# Designing a minibinder for a DUF1902 protein

The target is a DUF1902 domain-containing protein from Alcaligenaceae.

Target sequence: MYRVGLPFWKQVARAGLRVSFRVDVSYDKEAQVYLATSPDLKGFIVEAASMDELAREANEVVCMLMETKLHSSKAKAEPIYHHIGAAVASA

Starting minibinder: HSPDFQEYARKVQALQALAGGEEESDEMFALMVEFARRVGDEDEIREFFRALGLSDELAEAVIQTVRNQ

Folding the sequences together gives this model.
């Protein structure tokens, strides 16, 4: 899978190939939510009270960002989840 | 390689030199796909991309784009 942020990733996605992007997940203890951001897909930020909800909202946000950045409703981008510091501490 | 290959390679190198930054053009990608389609042989396509300093990941994406057409 071609990673978002590599050279020509927009053209690859517009050509109908699947692209991937990294998602860093942490837990905000004060707000009691999981927070997901991406080093690859700018504008990706999701908060949710559970990981199940986070995954659902992430898919919706991805669809919106792909339409905005690519002007395409057919682009397929897959999140690759990585839990960072705070998420481990809250387990 | 054919004169079409040499002309294509020159265009890609010229476009890369003119980009100057992180600008990837739809025109350059279309040239890569059209060239790959004309070559046909995937190992030759991979060798061409390596010769231009383009990544293996991009070569595979271009090859897959040709397969999907």
């Amino acid at each position: 899978m071609y990673r978002v942020g590599l050279p020509f990733w927009k053209q690859v996605a517009r050509a109908g190939l699947r692209v991937s992007f990294r998602v860093d997940v942490s837990y905000d203890k004060e707000a009691q939510v999981y927070l997901a951001t991406s080093p690859d897909l700018k504008g990706f930020i999701v908060e949710a009270a559970s990981m199940d909800e986070l995954a659902r909202e992430a898919n919706e946000v991805v669809c919106m960002l792909m339409e905005t950045k690519l002007h395409s409703s057919k682009a397929k981008a897959e999140p690759i989840y990585h839990h960072i510091g705070a998420a481990v501490a809250s387990a | 390689h054919s004169p079409d290959f040499q002309e294509y390679a020159r265009k890609v190198q010229a476009l890369q030199a003119l980009a100057g930054g992180e600008e990837e053009s739809d025109e350059m990608f279309a040239l890569m796909v059209e060239f790959a389609r004309r070559v046909g042989d995937e190992d030759e396509i991979r060798e061409f991309f390596r010769a231009l300093g383009l990544s293996d990941e991009l070569a595979e994406a271009v090859i897959q784009t040709v397969r999907n057409q």

Nothing here is assayed: every structure and every effect on binding is a model's prediction.

## Helix 1

What happens with V12I, in the binder's first helix?

Prediction: The substitution is expected to help, and this variant becomes the baseline, the design that new variants are built on and compared with. Neither valine nor the larger isoleucine keeps in contact with the target, although binder E24 gains a hydrogen bond to the backbone of target F8. The extra carbon may adjust the binder's own packing, but the contacts do not establish a cause.

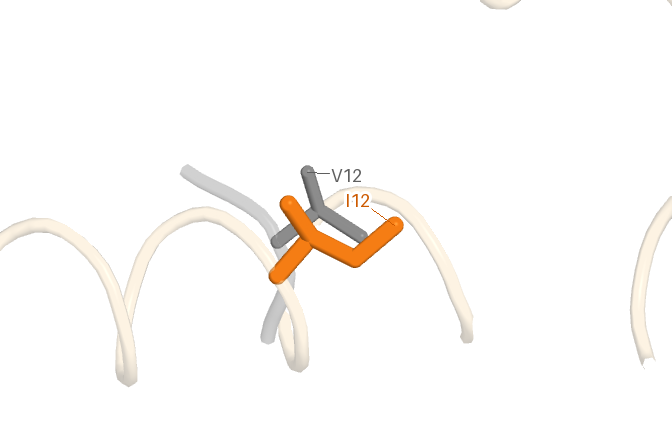
V12I, with the old side chain gray and the new one orange; target residues, blue in other close-ups, are too distant to appear. Each close-up shows one of several predicted models, with close polar atoms joined by dashes; some don't hold up in repeat predictions, and the text doesn't count them.

## Helices 2 and 4 at the nonpolar surface

Binder F29, in helix 2, rests against target F8, Q11 and V12. What does F29R do?

Prediction: It is predicted to weaken binding greatly, so the baseline keeps F29. The variant cannot be placed on the target with confidence, leaving arginine's contacts unknown. A charged group is probably a poor replacement for a ring lying between nonpolar side chains.

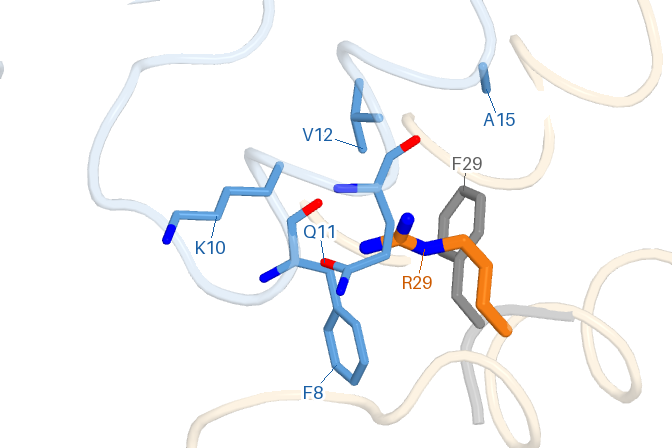
F29R laid onto the baseline pose, with target F8, K10, Q11, V12 and A15.

What about F29A, which makes the same side chain small but leaves it nonpolar?

Prediction: The predicted effect is strongly negative, and the variant is dropped. Again no reliable binding arrangement emerges. A methyl group presumably cannot span target F8, Q11 and V12 as the ring does, which suggests that size matters as well as nonpolar character.

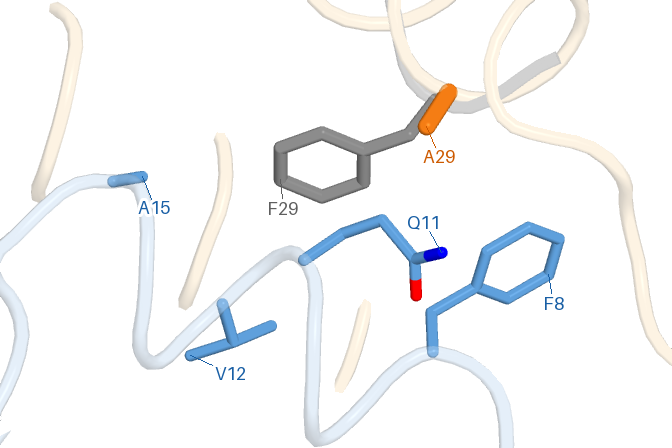
F29A laid onto the baseline pose, with target F8, Q11, V12 and A15.

In helix 4, binder L58 touches target Y2 and F8. How does L58A fare?

Prediction: It is expected to hurt badly, and leucine stays. Alanine still meets F8 but loses Y2. Helix 2 also sits differently, with binder E23 taking over from E24 against target P7 and F8. Leucine's reach across both aromatic rings may help hold the binder in register.

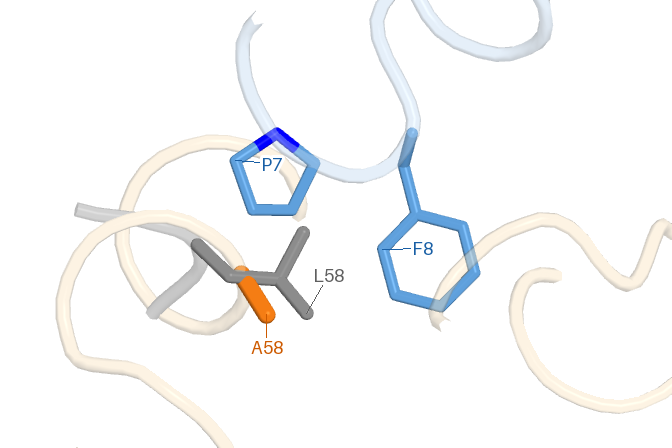
L58A, with the old binder laid onto the new pose beside target P7 and F8.

Farther along helix 4, what follows from T65I?

Prediction: This substitution is predicted to strengthen binding, and it joins V12I in the baseline. Threonine only grazes target A15 and L17, whereas isoleucine settles against both. It keeps threonine's branched shape but has an ethyl group in place of the hydroxyl, which likely suits these nonpolar neighbours.

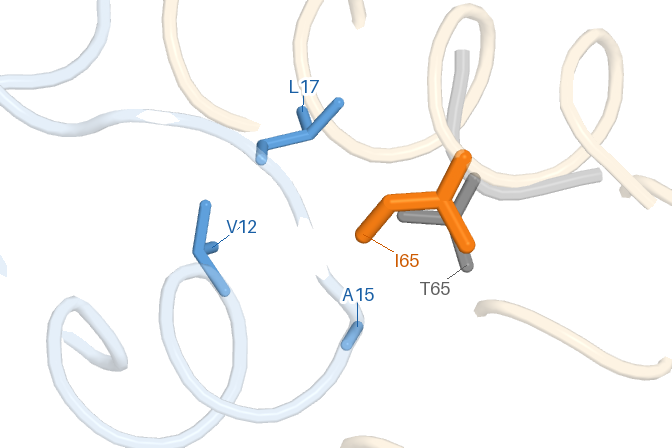
T65I beside target V12, A15 and L17.

Back in helix 2, what is the effect of F29N?

Prediction: It is predicted to be highly deleterious and is not kept. With asparagine, the position of the binder is too uncertain to assign contacts. An amide could in principle hydrogen-bond to target Q11, but it probably offers little to replace the ring's packing against target F8 and V12.

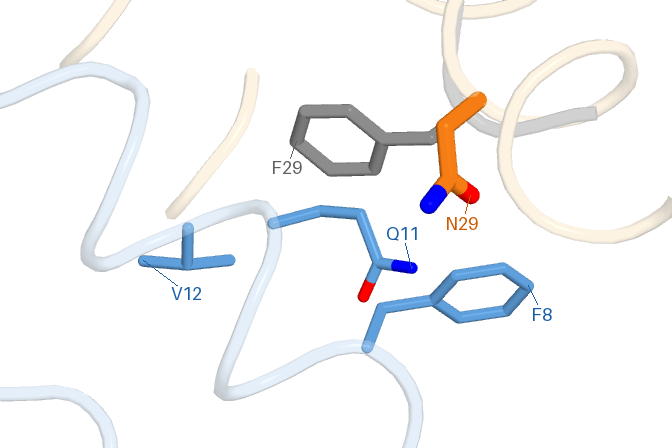
F29N laid onto the baseline pose, with target F8, Q11 and V12.

And F29T, which brings a branched side chain with a methyl and a hydroxyl?

Prediction: Binding is predicted to weaken sharply, so F29 remains. This variant also lacks a dependable pose. Charged, small and polar replacements all fare alike, suggesting that target F8 and V12 need a broad nonpolar partner here.

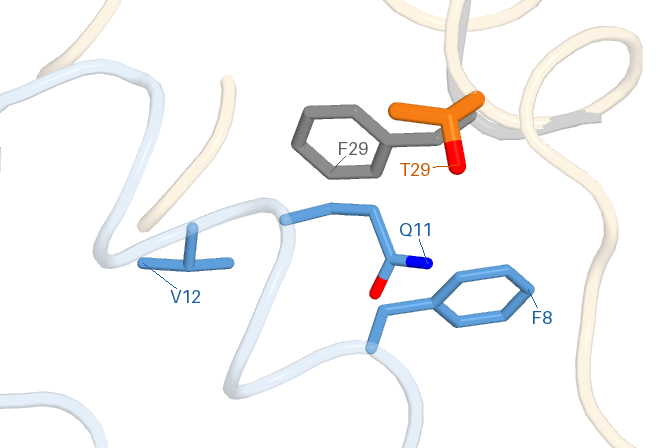
F29T laid onto the baseline pose, with target F8, Q11 and V12.

How does L58M, an exchange between nonpolar residues of similar size, affect the binder?

Prediction: The predicted effect is negative, though milder than for alanine, and the baseline is unchanged. Methionine reaches target Y2 and F8 just as leucine does, so the contacts alone do not explain the loss. Leucine's branched, less flexible side chain may simply fit better.

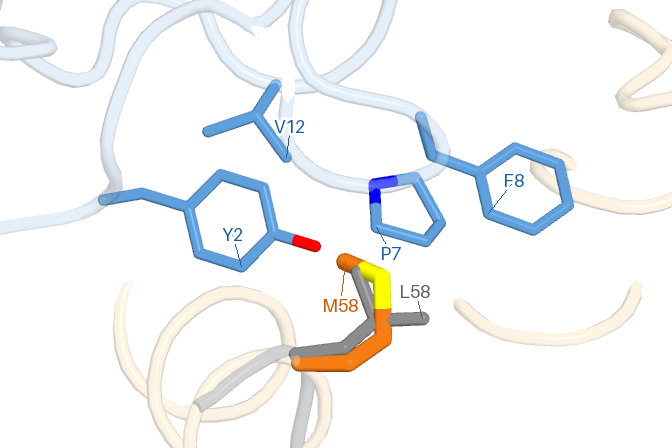
L58M with target Y2, P7, F8 and V12.

## Around target Y2, F8 and R14

Binder D26 forms a hydrogen bond with target Q11 and a salt bridge with target R14. What does lengthening it through D26E do?

Prediction: It is predicted to be neutral, and D26 is retained. Glutamate preserves both polar interactions and adds some packing against Q11. Either length seems able to bring a carboxylate to the positively charged arginine.

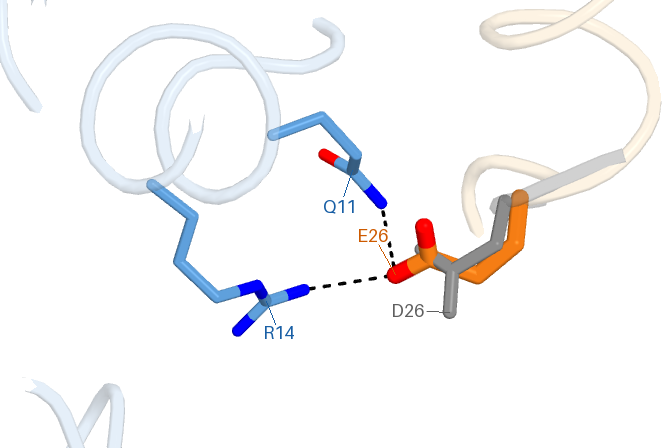
D26E with target Q11 and R14.

What does M28L do in the binder's second helix?

Prediction: It is expected neither to help nor to hurt, so methionine stays. Both residues lie against target F8. This side of the ring appears less selective about shape than the site of binder L58, where the same two amino acids are not interchangeable.

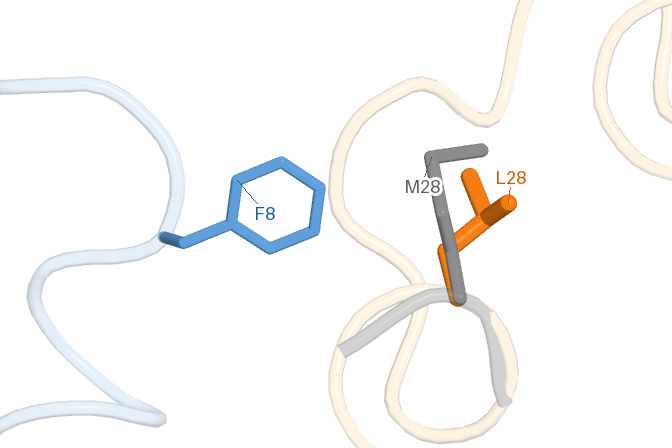
M28L beside target F8.

Binder E57, in helix 4, leans on target Y2. What if E57I makes it nonpolar?

Prediction: Predicted binding is about the same, and the substitution is not adopted. Isoleucine contacts Y2 as glutamate does. Apparently the negative charge is dispensable, and a more hydrophobic side chain earns nothing extra.

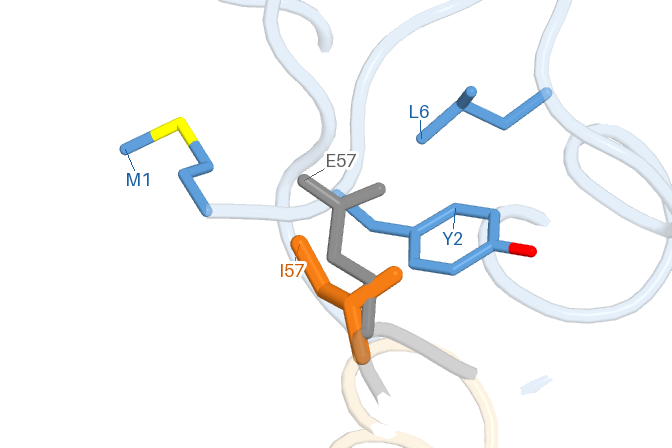
E57I with target M1, Y2 and L6.

What comes of E23R, a charge reversal in the binder's second helix?

Prediction: The predicted effect is neutral, leaving E23 in place. Glutamate and arginine each only brush target F8. With so little contact, the sign of the charge seems to matter little.

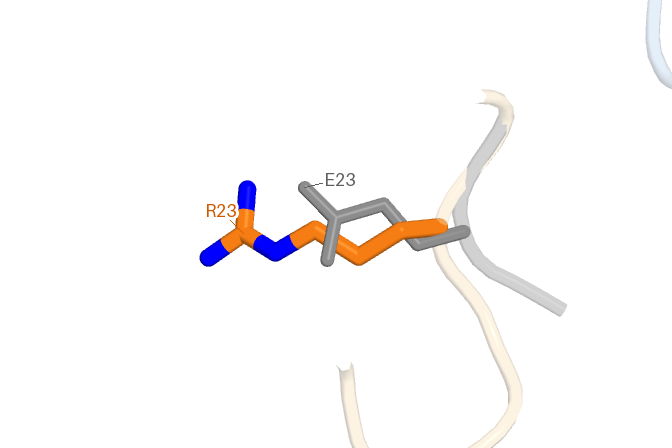
E23R, with no target residue near enough to be drawn.

Next door, binder E24 lies against target P7 and F8 and hydrogen-bonds to the F8 backbone. How does E24D compare?

Prediction: Little change in binding is expected, and the baseline keeps E24. The shorter aspartate holds those contacts and adds a backbone hydrogen bond to target Q11. An additional modelled contact does not necessarily make a better design.

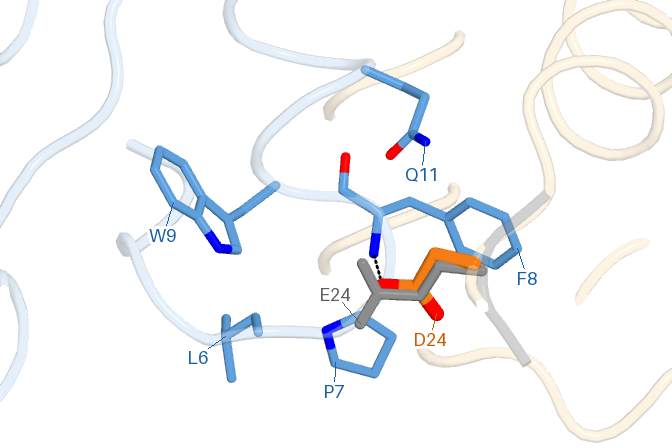
E24D with target L6, P7, F8, W9 and Q11.

What happens when E57G removes that binder side chain altogether?

Prediction: The variant is predicted to be neutral and is not carried forward. Glutamate's packing against target Y2 dwindles to a faint touch with glycine. Taken with E57I, this suggests that the side chain at position 57 contributes little, despite being at the interface.

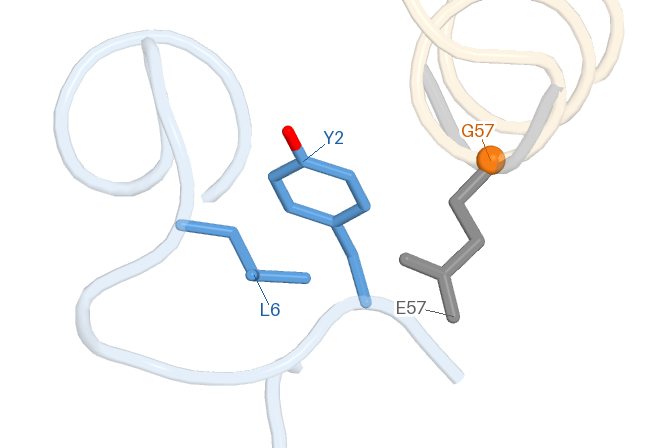
E57G with target Y2 and L6.

Binder S25, in helix 2, makes glancing contact with target F8 and Q11. What does S25Y do?

Prediction: It is predicted to be beneficial and enters the baseline, now V12I+T65I+S25Y. Tyrosine presses against target F8. Meanwhile, binder E22 gains a salt bridge to target R14, and binder E24 loses its packing against target P7 and F8 along with its hydrogen bond. The gain could come from this resettling of helix 2, or from replacing serine, which is polar and a weak helix former.

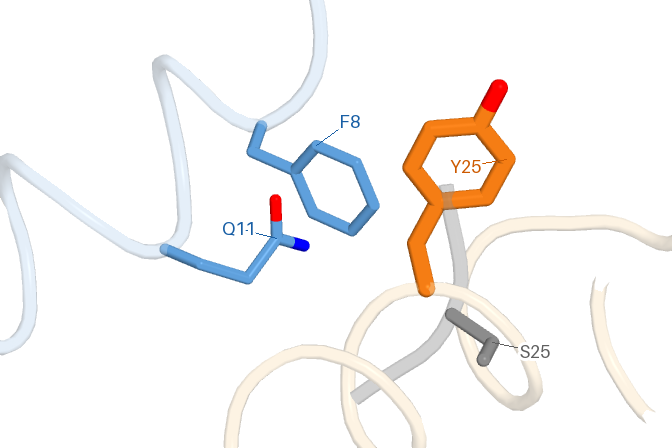
S25Y with target F8 and Q11.

From this baseline, what is the effect of Y25A?

Prediction: Binding is expected to stay about level, and tyrosine is kept. Alanine also sits against target F8, so the aromatic ring appears unnecessary. The benefit over serine more likely reflects something both residues share, such as nonpolar contact close to the backbone or a better fit to a helix.

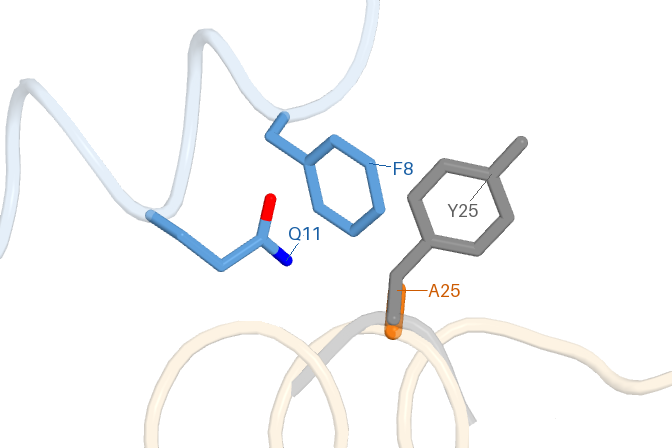
Y25A with target F8 and Q11.

## A binder loop

What does D41E do in a loop of the binder?

Prediction: It is predicted to be neutral, so D41 stays. Neither residue has a lasting contact with the target, and the charge is conserved, which probably leaves the interface undisturbed.

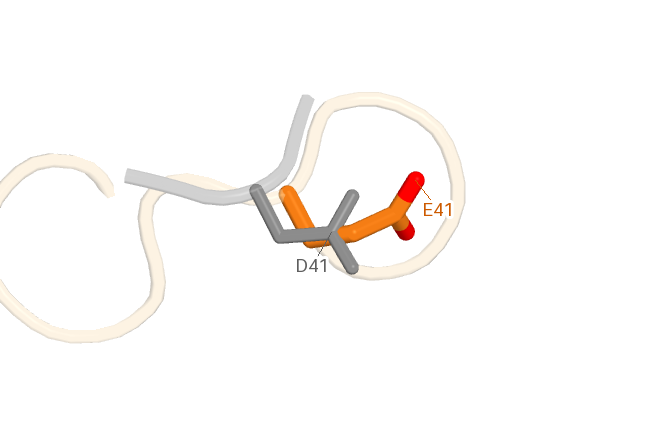
D41E, with no target residue near enough to be drawn.

## The whole interface

The best design is V12I+S25Y+T65I, which is predicted to bind far better than the starting minibinder.

Final sequence: HSPDFQEYARKIQALQALAGGEEEYDEMFALMVEFARRVGDEDEIREFFRALGLSDELAEAVIQIVRNQ

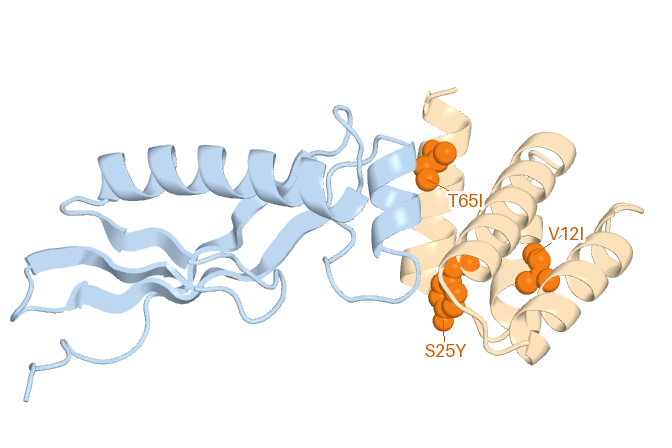
The final complex, with the target pale blue, the binder pale orange and side chains that differ from the start as orange spheres.

The predictions favor a binder that surrounds target F8 with hydrophobic surface. In the confidently modelled final complex, binder Y25, M28, F29, M32 and L58 all meet that ring. Among the positions varied, 29 and 58 are the most demanding: phenylalanine at 29 spans target F8, Q11 and V12, and leucine at 58 bridges target Y2 and F8. Charged, polar or small residues at 29 are best avoided, as are alanine and methionine at 58.

Around this core, the predictions favor isoleucine over threonine at binder position 65, facing target A15 and L17, and tyrosine or alanine over serine at 25. Isoleucine at binder position 12 appears to help indirectly. Binder E22 and D26 pair with target R14, and either acidic residue serves at 26. Binder positions 23, 24, 28, 41 and 57 accept the substitutions tried without predicted gain, while the preferences of binder M32, A61 and Q64, which touch target F8, V12 and L17 respectively, remain unexplored.